# Fitting an antibody to biotin carboxylase

The surface this antibody covers on bacterial biotin carboxylase is made of short strands and the loops between them. It mixes acidic side chains, small polar groups and exposed hydrophobic residues. The binder is an Fv, the paired variable domains of a heavy chain and a light chain.

Target sequence: MSETIQSDMGANVWKILVAPGDRVEEESTLMILEAMKMEIPILAEDAGTVVAVHVAEGDSVASGQPLVEFETA

Starting design: VH: EVQLVQSGAEVKKPGESLKISCKGSGYSFIFRSHGWVRQMPGKGLEWMGIINPVFSVTRYSPSFQGQVTISADKSITTAYLQWSSLKASDTAMYYCARDISWGTGAGFKLWGQGTLVTVSS VL: DIVMTQTPLSSPVTLGQPASISCRSSQSVQQSFGKNLLSWLQQRPGQPPRLLIYEASNRKSGVPDRFSGSGAGTDFTLKISRVEAEDVGVYYCMQTLKDPWTFGGGTKVEIK

Structure prediction before any mutation:
């Protein structure tokens, strides 16, 4: 089952910790955004496999913007 | 285990205050939003509001703005729903629920067991 | 407010037969990047609600594959391909695009 993980707010992409094909566990950190002078981890809700990463480090992202495409078992 | 556990049932009189709790376990509490939903006896579901603990942002349904206070204590991973002065019309089941993590707002993925609040003279 | 209208209000179904529940929103629940912020919840008698479907068509982990969601914009459907006794309860749609978040009035599924 496919899921798109999105940003909740405007932010800058600081670090991307995953790549397409990576297997991740529930609560794994997929990337870190910077917003309001804080580092905000983007966490996996379920275990699964990264299908695509739609952003690059240094990008600005908007609320609702897709970040990672993810396939859950 | 990932779960939301609510405080026990309450029997109160009109005019009394009340604070009910919702403890989140097994996930990163501060990076998730937590909401409260009312279900009056025999009725459907009503969204009361939601709190984002990391930003300390609370949003209320206009129907509940000024009627209740939603808060959280990050140190004990607990959300709260609070009345300063209960009314008989507050008699209902109250659920806490956690939104799907950062960026989706796709609905409440985890639900507490509910707290029955009965307000009668 | 976005008004969510469910039909039917009651759906008596013979065991093993399909059920179909409609949810119509008064305005689009599609966010600017194309996701439909529409969930389906099940509330069994005496239990809290639980999530079945999110983002219109994504089944939550652990939900049986006889449940499926479809639709976009303002028209959404939950289907149960073969109703089982454990599927008895009230089903709600919910939008999370705009505050206040709103639920449909519910559809009671029962065995006839």
């Amino acid at each position: 089952m496919s899921e798109t993980i999105q940003s909740d707010m405007g932010a800058n992409v600081w670090k991307i910790l995953v790549a397409p094909g990576d297997r991740v566990e529930e609560e794994s950190t997929l990337m870190i955004l910077e917003a309001m002078k804080m580092e905000i981890p983007i966490l996996a809700e379920d275990a699964g496999t990264v299908v695509a990463v739609h952003v690059a480090e240094g990008d600005s992202v908007a609320s609702g913007q897709p970040l990672v495409e993810f396939e859950t078992a | 285990e990932v779960q939301l556990v609510q405080s026990g049932a309450e029997v109160k009189k009109p005019g009394e205050s009340l604070k009910i709790s919702c403890k989140g376990s097994g996930y990163s509490f501060i990076f998730r939003s937590h909401g409260w939903v009312r279900q009056m006896p025999g009725k459907g579901l009503e969204w009361m509001g939601i709190i984002n603990p990391v930003f300390s942002v609370t949003r209320y349904s206009p129907s509940f703005q000024g009627q209740v206070t939603i808060s959280a204590d990050k140190s004990i991973t607990t959300a709260y729903l609070q009345w300063s002065s209960l009314k008989a019309s507050d008699t209902a089941m109250y659920y806490c629920a956690r939104d799907i993590s950062w960026g989706t707002g796709a609905g409440f993925k985890l639900w507490g067991q509910g707290t029955l609040v009965t307000v009668s003279s | 407010d976005i008004v969510m209208t469910q039909t039917p209000l009651s759906s008596p179904v013979t065991l093993g037969q399909p059920a179909s529940i409609s949810c119509r929103s008064s305005q689009s629940v599609q966010q600017s990047f194309g996701k439909n912020l529409l969930s389906w919840l099940q509330q069994r008698p005496g239990q809290p609600p639980r999530l079945l479907i999110y983002e219109a068509s994504n089944r939550k982990s652990g939900v049986p594959d006889r449940f499926s969601g479809s639709g976009a914009g303002t028209d959404f459907t939950l289907k149960i391909s073969r109703v089982e006794a454990e599927d008895v309860g009230v089903y709600y749609c919910m939008q999370t695009l705009k505050d206040p978040w709103t639920f449909g009035g519910g559809t009671k599924v029962e065995i006839k």

Numbering runs sequentially along each chain and follows no antibody scheme. All structures and binding changes here are computed predictions, and none has been measured.

## 1. Heavy-chain F31Y

With heavy-chain F31Y in place, predicted binding stays about level. The phenylalanine, in CDR-H1, rests against target P41 and L43, and tyrosine does the same. The ring seems to do the work, with the hydroxyl adding little. The starting design is kept.

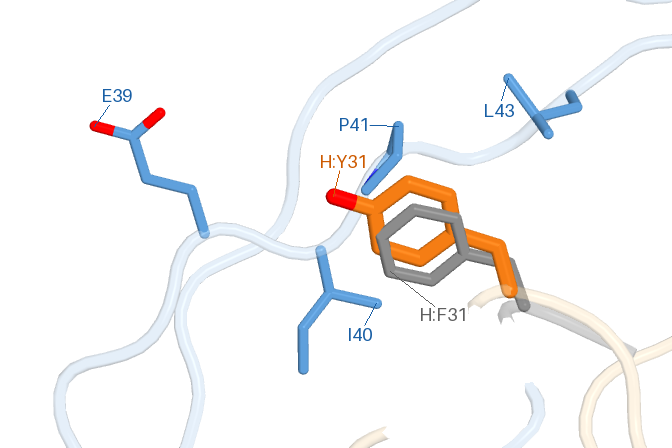
Heavy-chain F31Y, with the old side chain in gray, the new one in orange, and target E39, I40, P41 and L43 in blue. In every panel, a dashed line is a polar contact in that particular model; the text follows the consensus of the predictions, so the two can differ.

## 2. Heavy-chain K109R

Consider heavy-chain K109R, which is predicted to leave binding much as it is. The CDR-H3 lysine forms salt bridges with target E45 and D46. Arginine pairs with target E3 instead, while heavy-chain F31 loses touch with target L43. Changing acidic partners looks like an even trade, and the lysine stays.

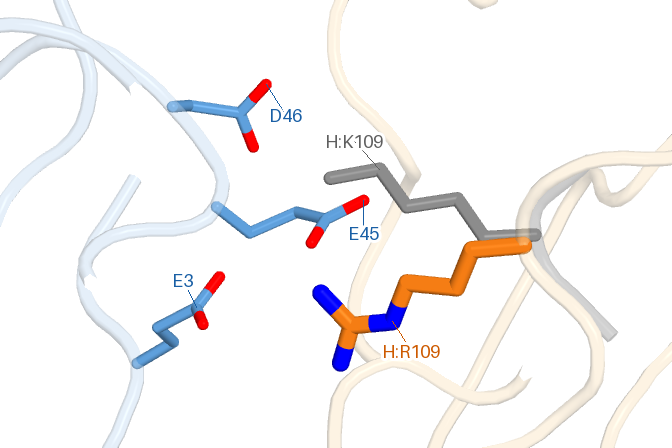
Heavy-chain K109R with target E3, E45 and D46.

## 3. Heavy-chain W102L and light-chain L37R

Next to the starting design, the variant with heavy-chain W102L and light-chain L37R is predicted to bind better. In CDR-H3, tryptophan lies against target D8, M9 and I40. Leucine gives up I40 but adds a backbone hydrogen bond to D8.

In CDR-L1, the original leucine has no steady contact, whereas arginine hydrogen-bonds to target Q6, as light-chain E55 now does too. The new polar contacts may outweigh the lost packing, which includes heavy-chain F31 against target L43. Neither substitution can be credited alone, and both carry forward.

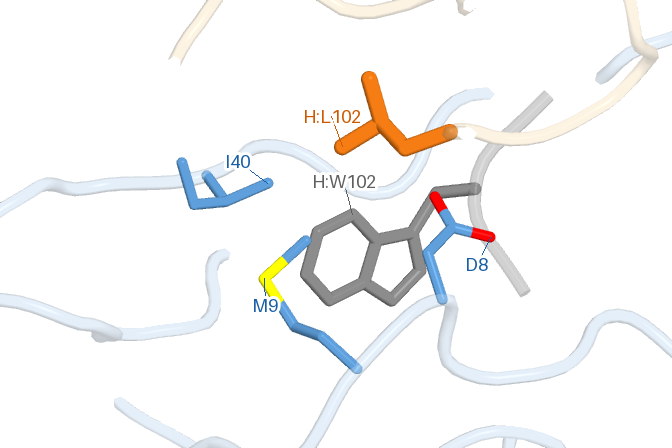
Heavy-chain W102L with target D8, M9 and I40, the old binder overlaid on the new pose.

## 4. Heavy-chain L102Y and light-chain N58D

Were the binder to take on heavy-chain L102Y and light-chain N58D, the expected result would be weaker binding. Tyrosine keeps leucine's contacts, reaches target I40 and hydrogen-bonds to the backbone of target P41. In CDR-L2, asparagine only grazes target S2, and aspartate has no lasting contact.

These contacts do not explain the decline. Extra negative charge near an acidic target could contribute, but the substitutions are not tested separately. Neither is kept.

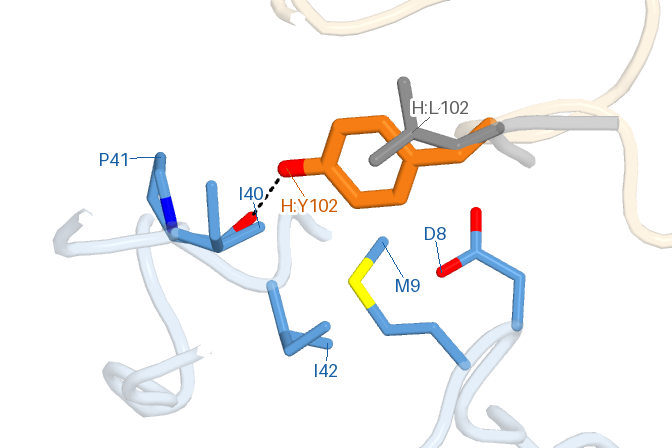
Heavy-chain L102Y with target D8, M9, I40 and P41.

## 5. Light-chain Q31S

Predicted binding with light-chain Q31S worsens. This CDR-L1 glutamine hydrogen-bonds to target Q6 and the backbone of target G64. Serine is also polar, but is probably too short to span the gap, and it finds no steady partner. Added packing between light-chain Y54 and target E3 does not make up the difference, so glutamine stays.

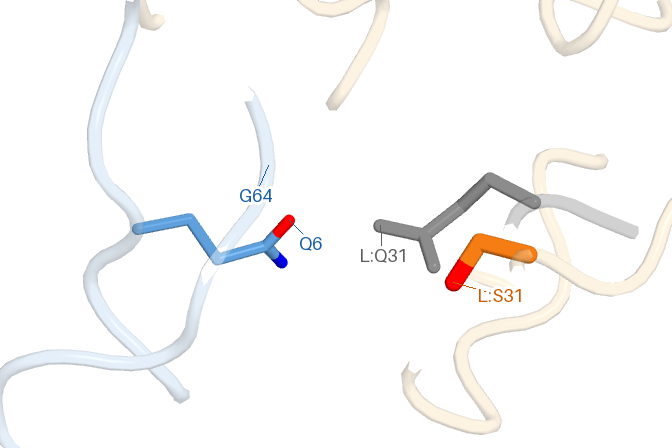
Light-chain Q31S with target Q6 and G64.

## 6. Light-chain F33I

With light-chain F33I in place, modelled binding falls. The CDR-L1 phenylalanine covers the target loop at A62, G64, Q65 and P66. Isoleucine retains only P66 from that set and touches target T4 and Q6 instead.

Its neighbours are affected too: light-chain Q31 and E55 lose their respective hydrogen bonds to target G64 and Q6, and light-chain K35 stops pressing against target T4. A broad, flat ring appears to suit this loop better than a branched side chain. Phenylalanine is retained.

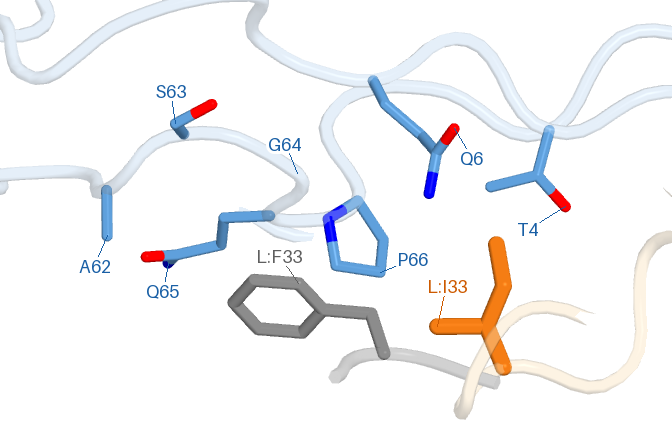
Light-chain F33I with target T4, Q6 and the loop from A62 to P66.

## 7. Heavy-chain A106R

Consider heavy-chain A106R, which is predicted to improve binding. Alanine at this CDR-H3 position makes no consistent contact. Arginine forms a salt bridge with target E3 and a hydrogen bond to the backbone of target T4, while nearby heavy-chain T104 gains a hydrogen bond to target D8. Length and positive charge plausibly let arginine engage a strand that alanine cannot reach. The substitution joins the best design so far.

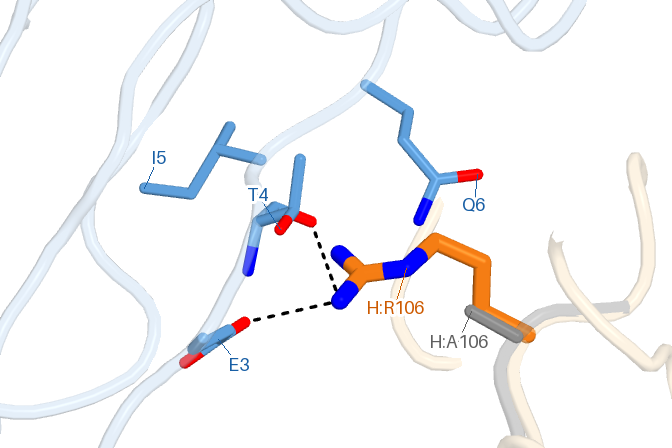
Heavy-chain A106R with target E3, T4, I5 and Q6.

## 8. Light-chain K35F

Next to the best design so far, the light-chain K35F variant is expected to bind the target better. The CDR-L1 lysine touches target T4 and hydrogen-bonds to it. Phenylalanine cannot make that bond, but it spreads across target T4, Q6 and P66. The wider packing seems to be worth more, even though heavy-chain T104 also loses its hydrogen bond to target D8. This substitution carries forward.

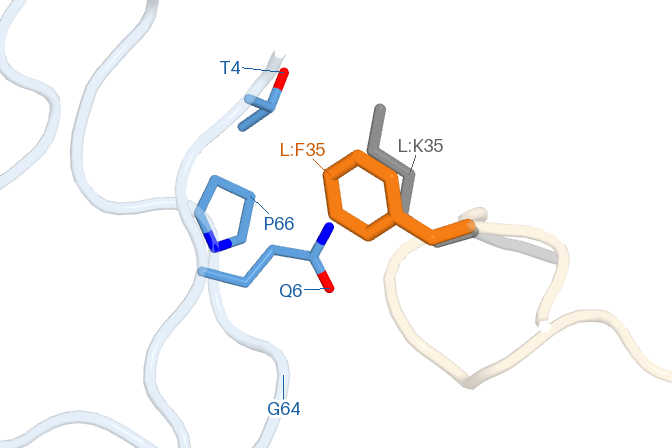
Light-chain K35F with target T4, Q6, G64 and P66.

## 9. Light-chain Q31W

Were the binder to take on light-chain Q31W, predicted binding would weaken. Glutamine's hydrogen bond to the target backbone at G64 gives way to one at S63, and tryptophan lies against both residues. Elsewhere, heavy-chain S28 loses a hydrogen bond to target E27, and heavy-chain K109 loses its packing against target E45. The bulky ring may be accommodated at the expense of the wider fit. Glutamine again stays.

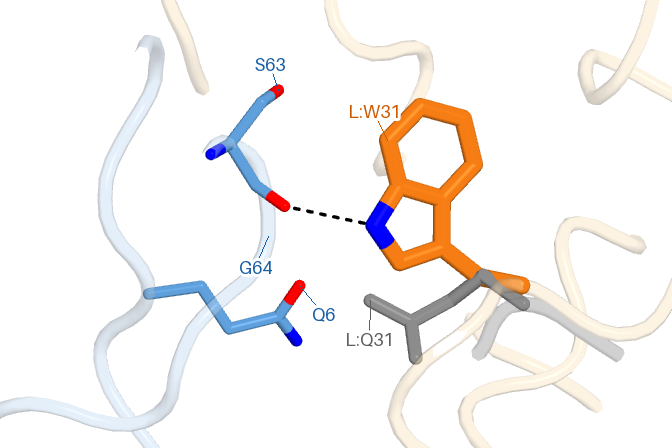
Light-chain Q31W with target Q6, S63 and G64.

## 10. Heavy-chain S33G and T104S

Computed binding with heavy-chain S33G and T104S roughly holds. Neither serine nor glycine at the CDR-H1 position engages the target steadily. In CDR-H3, serine keeps threonine's contact with target D8 and adds a hydrogen bond to it.

However, heavy-chain D99 now sits close to that same negative charge, and heavy-chain K109 loses its bond to the backbone of target E45. Gains and losses may cancel, and the pair is not adopted.

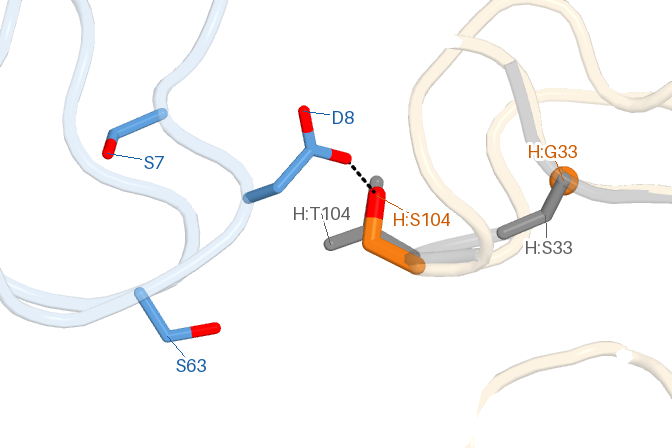
Heavy-chain T104S and S33G with target S7, D8 and S63.

## 11. Heavy-chain R32E

With heavy-chain R32E in place, predicted binding falls sharply. The CDR-H1 arginine forms salt bridges with target E27 and E45 and leans on target L43. Glutamate keeps none of this, and those acidic residues probably repel it.

Heavy-chain S28 also loses its hydrogen bonds to target E27, and heavy-chain F55 comes away from target I40. Heavy-chain R98 picks up a salt bridge to target E27, but this does not rescue the variant, which is dropped.

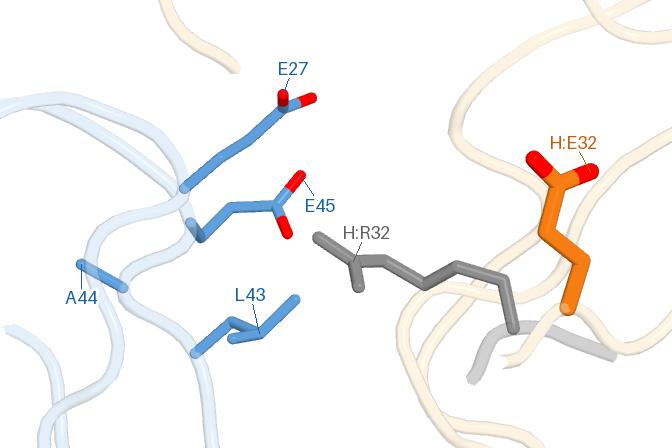
Heavy-chain R32E with target E27, L43, A44 and E45.

## 12. Heavy-chain R32Y and T104Q

Consider heavy-chain R32Y with T104Q, a pair predicted to worsen binding greatly. Tyrosine still touches target L43 and hydrogen-bonds to target E27, but arginine's salt bridges are gone. Glutamine keeps threonine's contact with target D8 and adds hydrogen bonds to target S63 and the target backbone at D8 and G64. Heavy-chain I100 loses contact with target E45.

The missing positive charge is a likely cause, although the paired change cannot establish that. Neither substitution is kept.

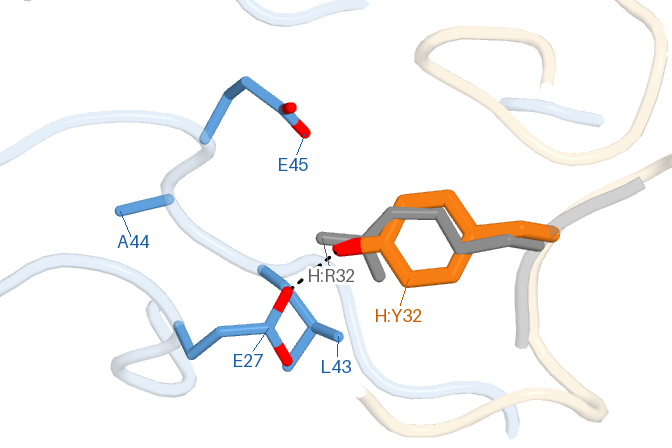
Heavy-chain R32Y with target E27, L43, A44 and E45.

## 13. Light-chain F35I

Next to the best design so far, the light-chain F35I variant is predicted to bind about equally well. Isoleucine covers target T4 and Q6 but misses P66. Heavy-chain T104 regains its hydrogen bond to target D8, while heavy-chain K109 loses its bond to the backbone of target E45. The position seems to favor hydrophobic bulk without requiring a ring. Phenylalanine remains.

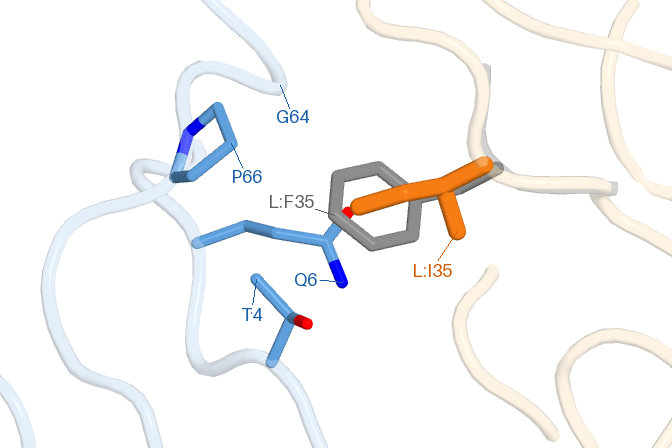
Light-chain F35I with target T4, Q6, G64 and P66.

## 14. Heavy-chain R32S and R106Y

Were the binder to take on heavy-chain R32S and R106Y, the predicted result would be a large loss of binding. Serine abandons target E27, L43 and E45. Tyrosine trades the salt bridge to target E3 and the bond to the T4 backbone for contact with target Q6 and a bond to its backbone.

Heavy-chain S28 lets go of target E27, and heavy-chain R98 switches from target E45 to E27. Removing positive charge from both acidic sites probably drives the drop, though each substitution's share is unknown. Both arginines stay.

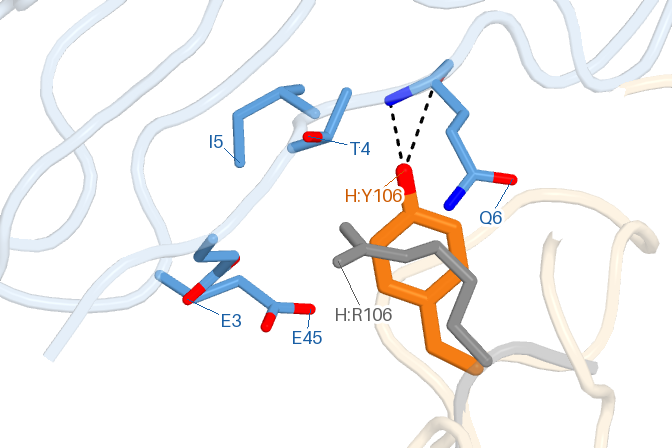
Heavy-chain R106Y with target E3, T4, Q6 and E45.

## 15. Light-chain S61Y

Modelled binding with light-chain S61Y holds about steady. In CDR-L2, serine and tyrosine alike only brush target D46. The position appears too peripheral for the larger side chain to matter, and serine is kept.

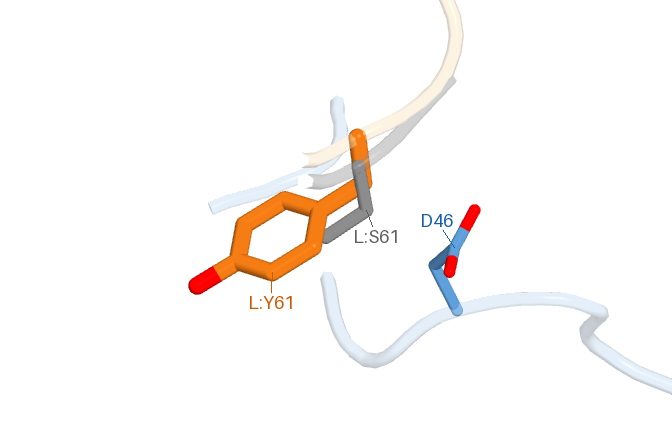
Light-chain S61Y with target D46.

## The best design overall

The best design is variant 8, which carries heavy-chain W102L and A106R with light-chain L37R and K35F. It is predicted to bind far better than the starting design, and its interface is modelled with confidence.

Final design: VH: EVQLVQSGAEVKKPGESLKISCKGSGYSFIFRSHGWVRQMPGKGLEWMGIINPVFSVTRYSPSFQGQVTISADKSITTAYLQWSSLKASDTAMYYCARDISLGTGRGFKLWGQGTLVTVSS VL: DIVMTQTPLSSPVTLGQPASISCRSSQSVQQSFGFNRLSWLQQRPGQPPRLLIYEASNRKSGVPDRFSGSGAGTDFTLKISRVEAEDVGVYYCMQTLKDPWTFGGGTKVEIK

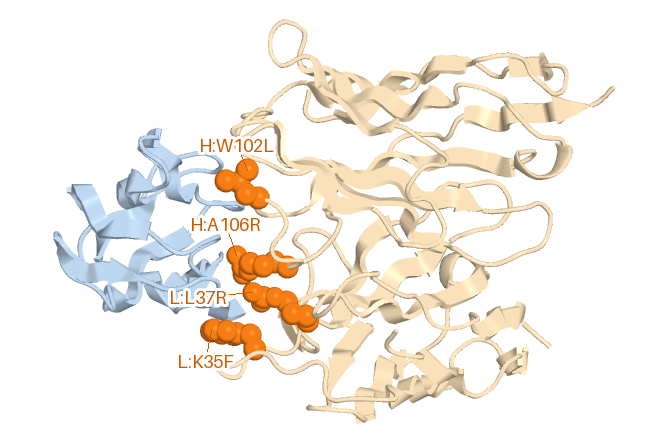
The final complex, with the target in pale blue, the binder in pale orange and the side chains that differ from the start as orange spheres.

## What this target wants from a binder

Above all, the predictions favor positive charge facing the target's acidic residues. Heavy-chain R32 bridges target E27 and E45, and every variant that replaces it fares far worse. Heavy-chain R106 reaches target E3, while heavy-chain position 109 accepts lysine or arginine.

In the light chain, they favor an aromatic ring at position 33 over the target's A62 to P66 loop, a hydrophobic side chain at 35 against target T4 and Q6, and glutamine at 31 for its hydrogen bond to the target backbone. Light-chain R37 and heavy-chain L102, which bond to target Q6 and D8 respectively, are supported only as a pair.

The changes to avoid, on these predictions, are reversing or removing the charge at heavy-chain 32, making light-chain 31 much smaller or bulkier, and swapping the ring at light-chain 33 for a branched side chain. Extra contacts alone are a poor guide, since several variants gain them and still lose predicted binding.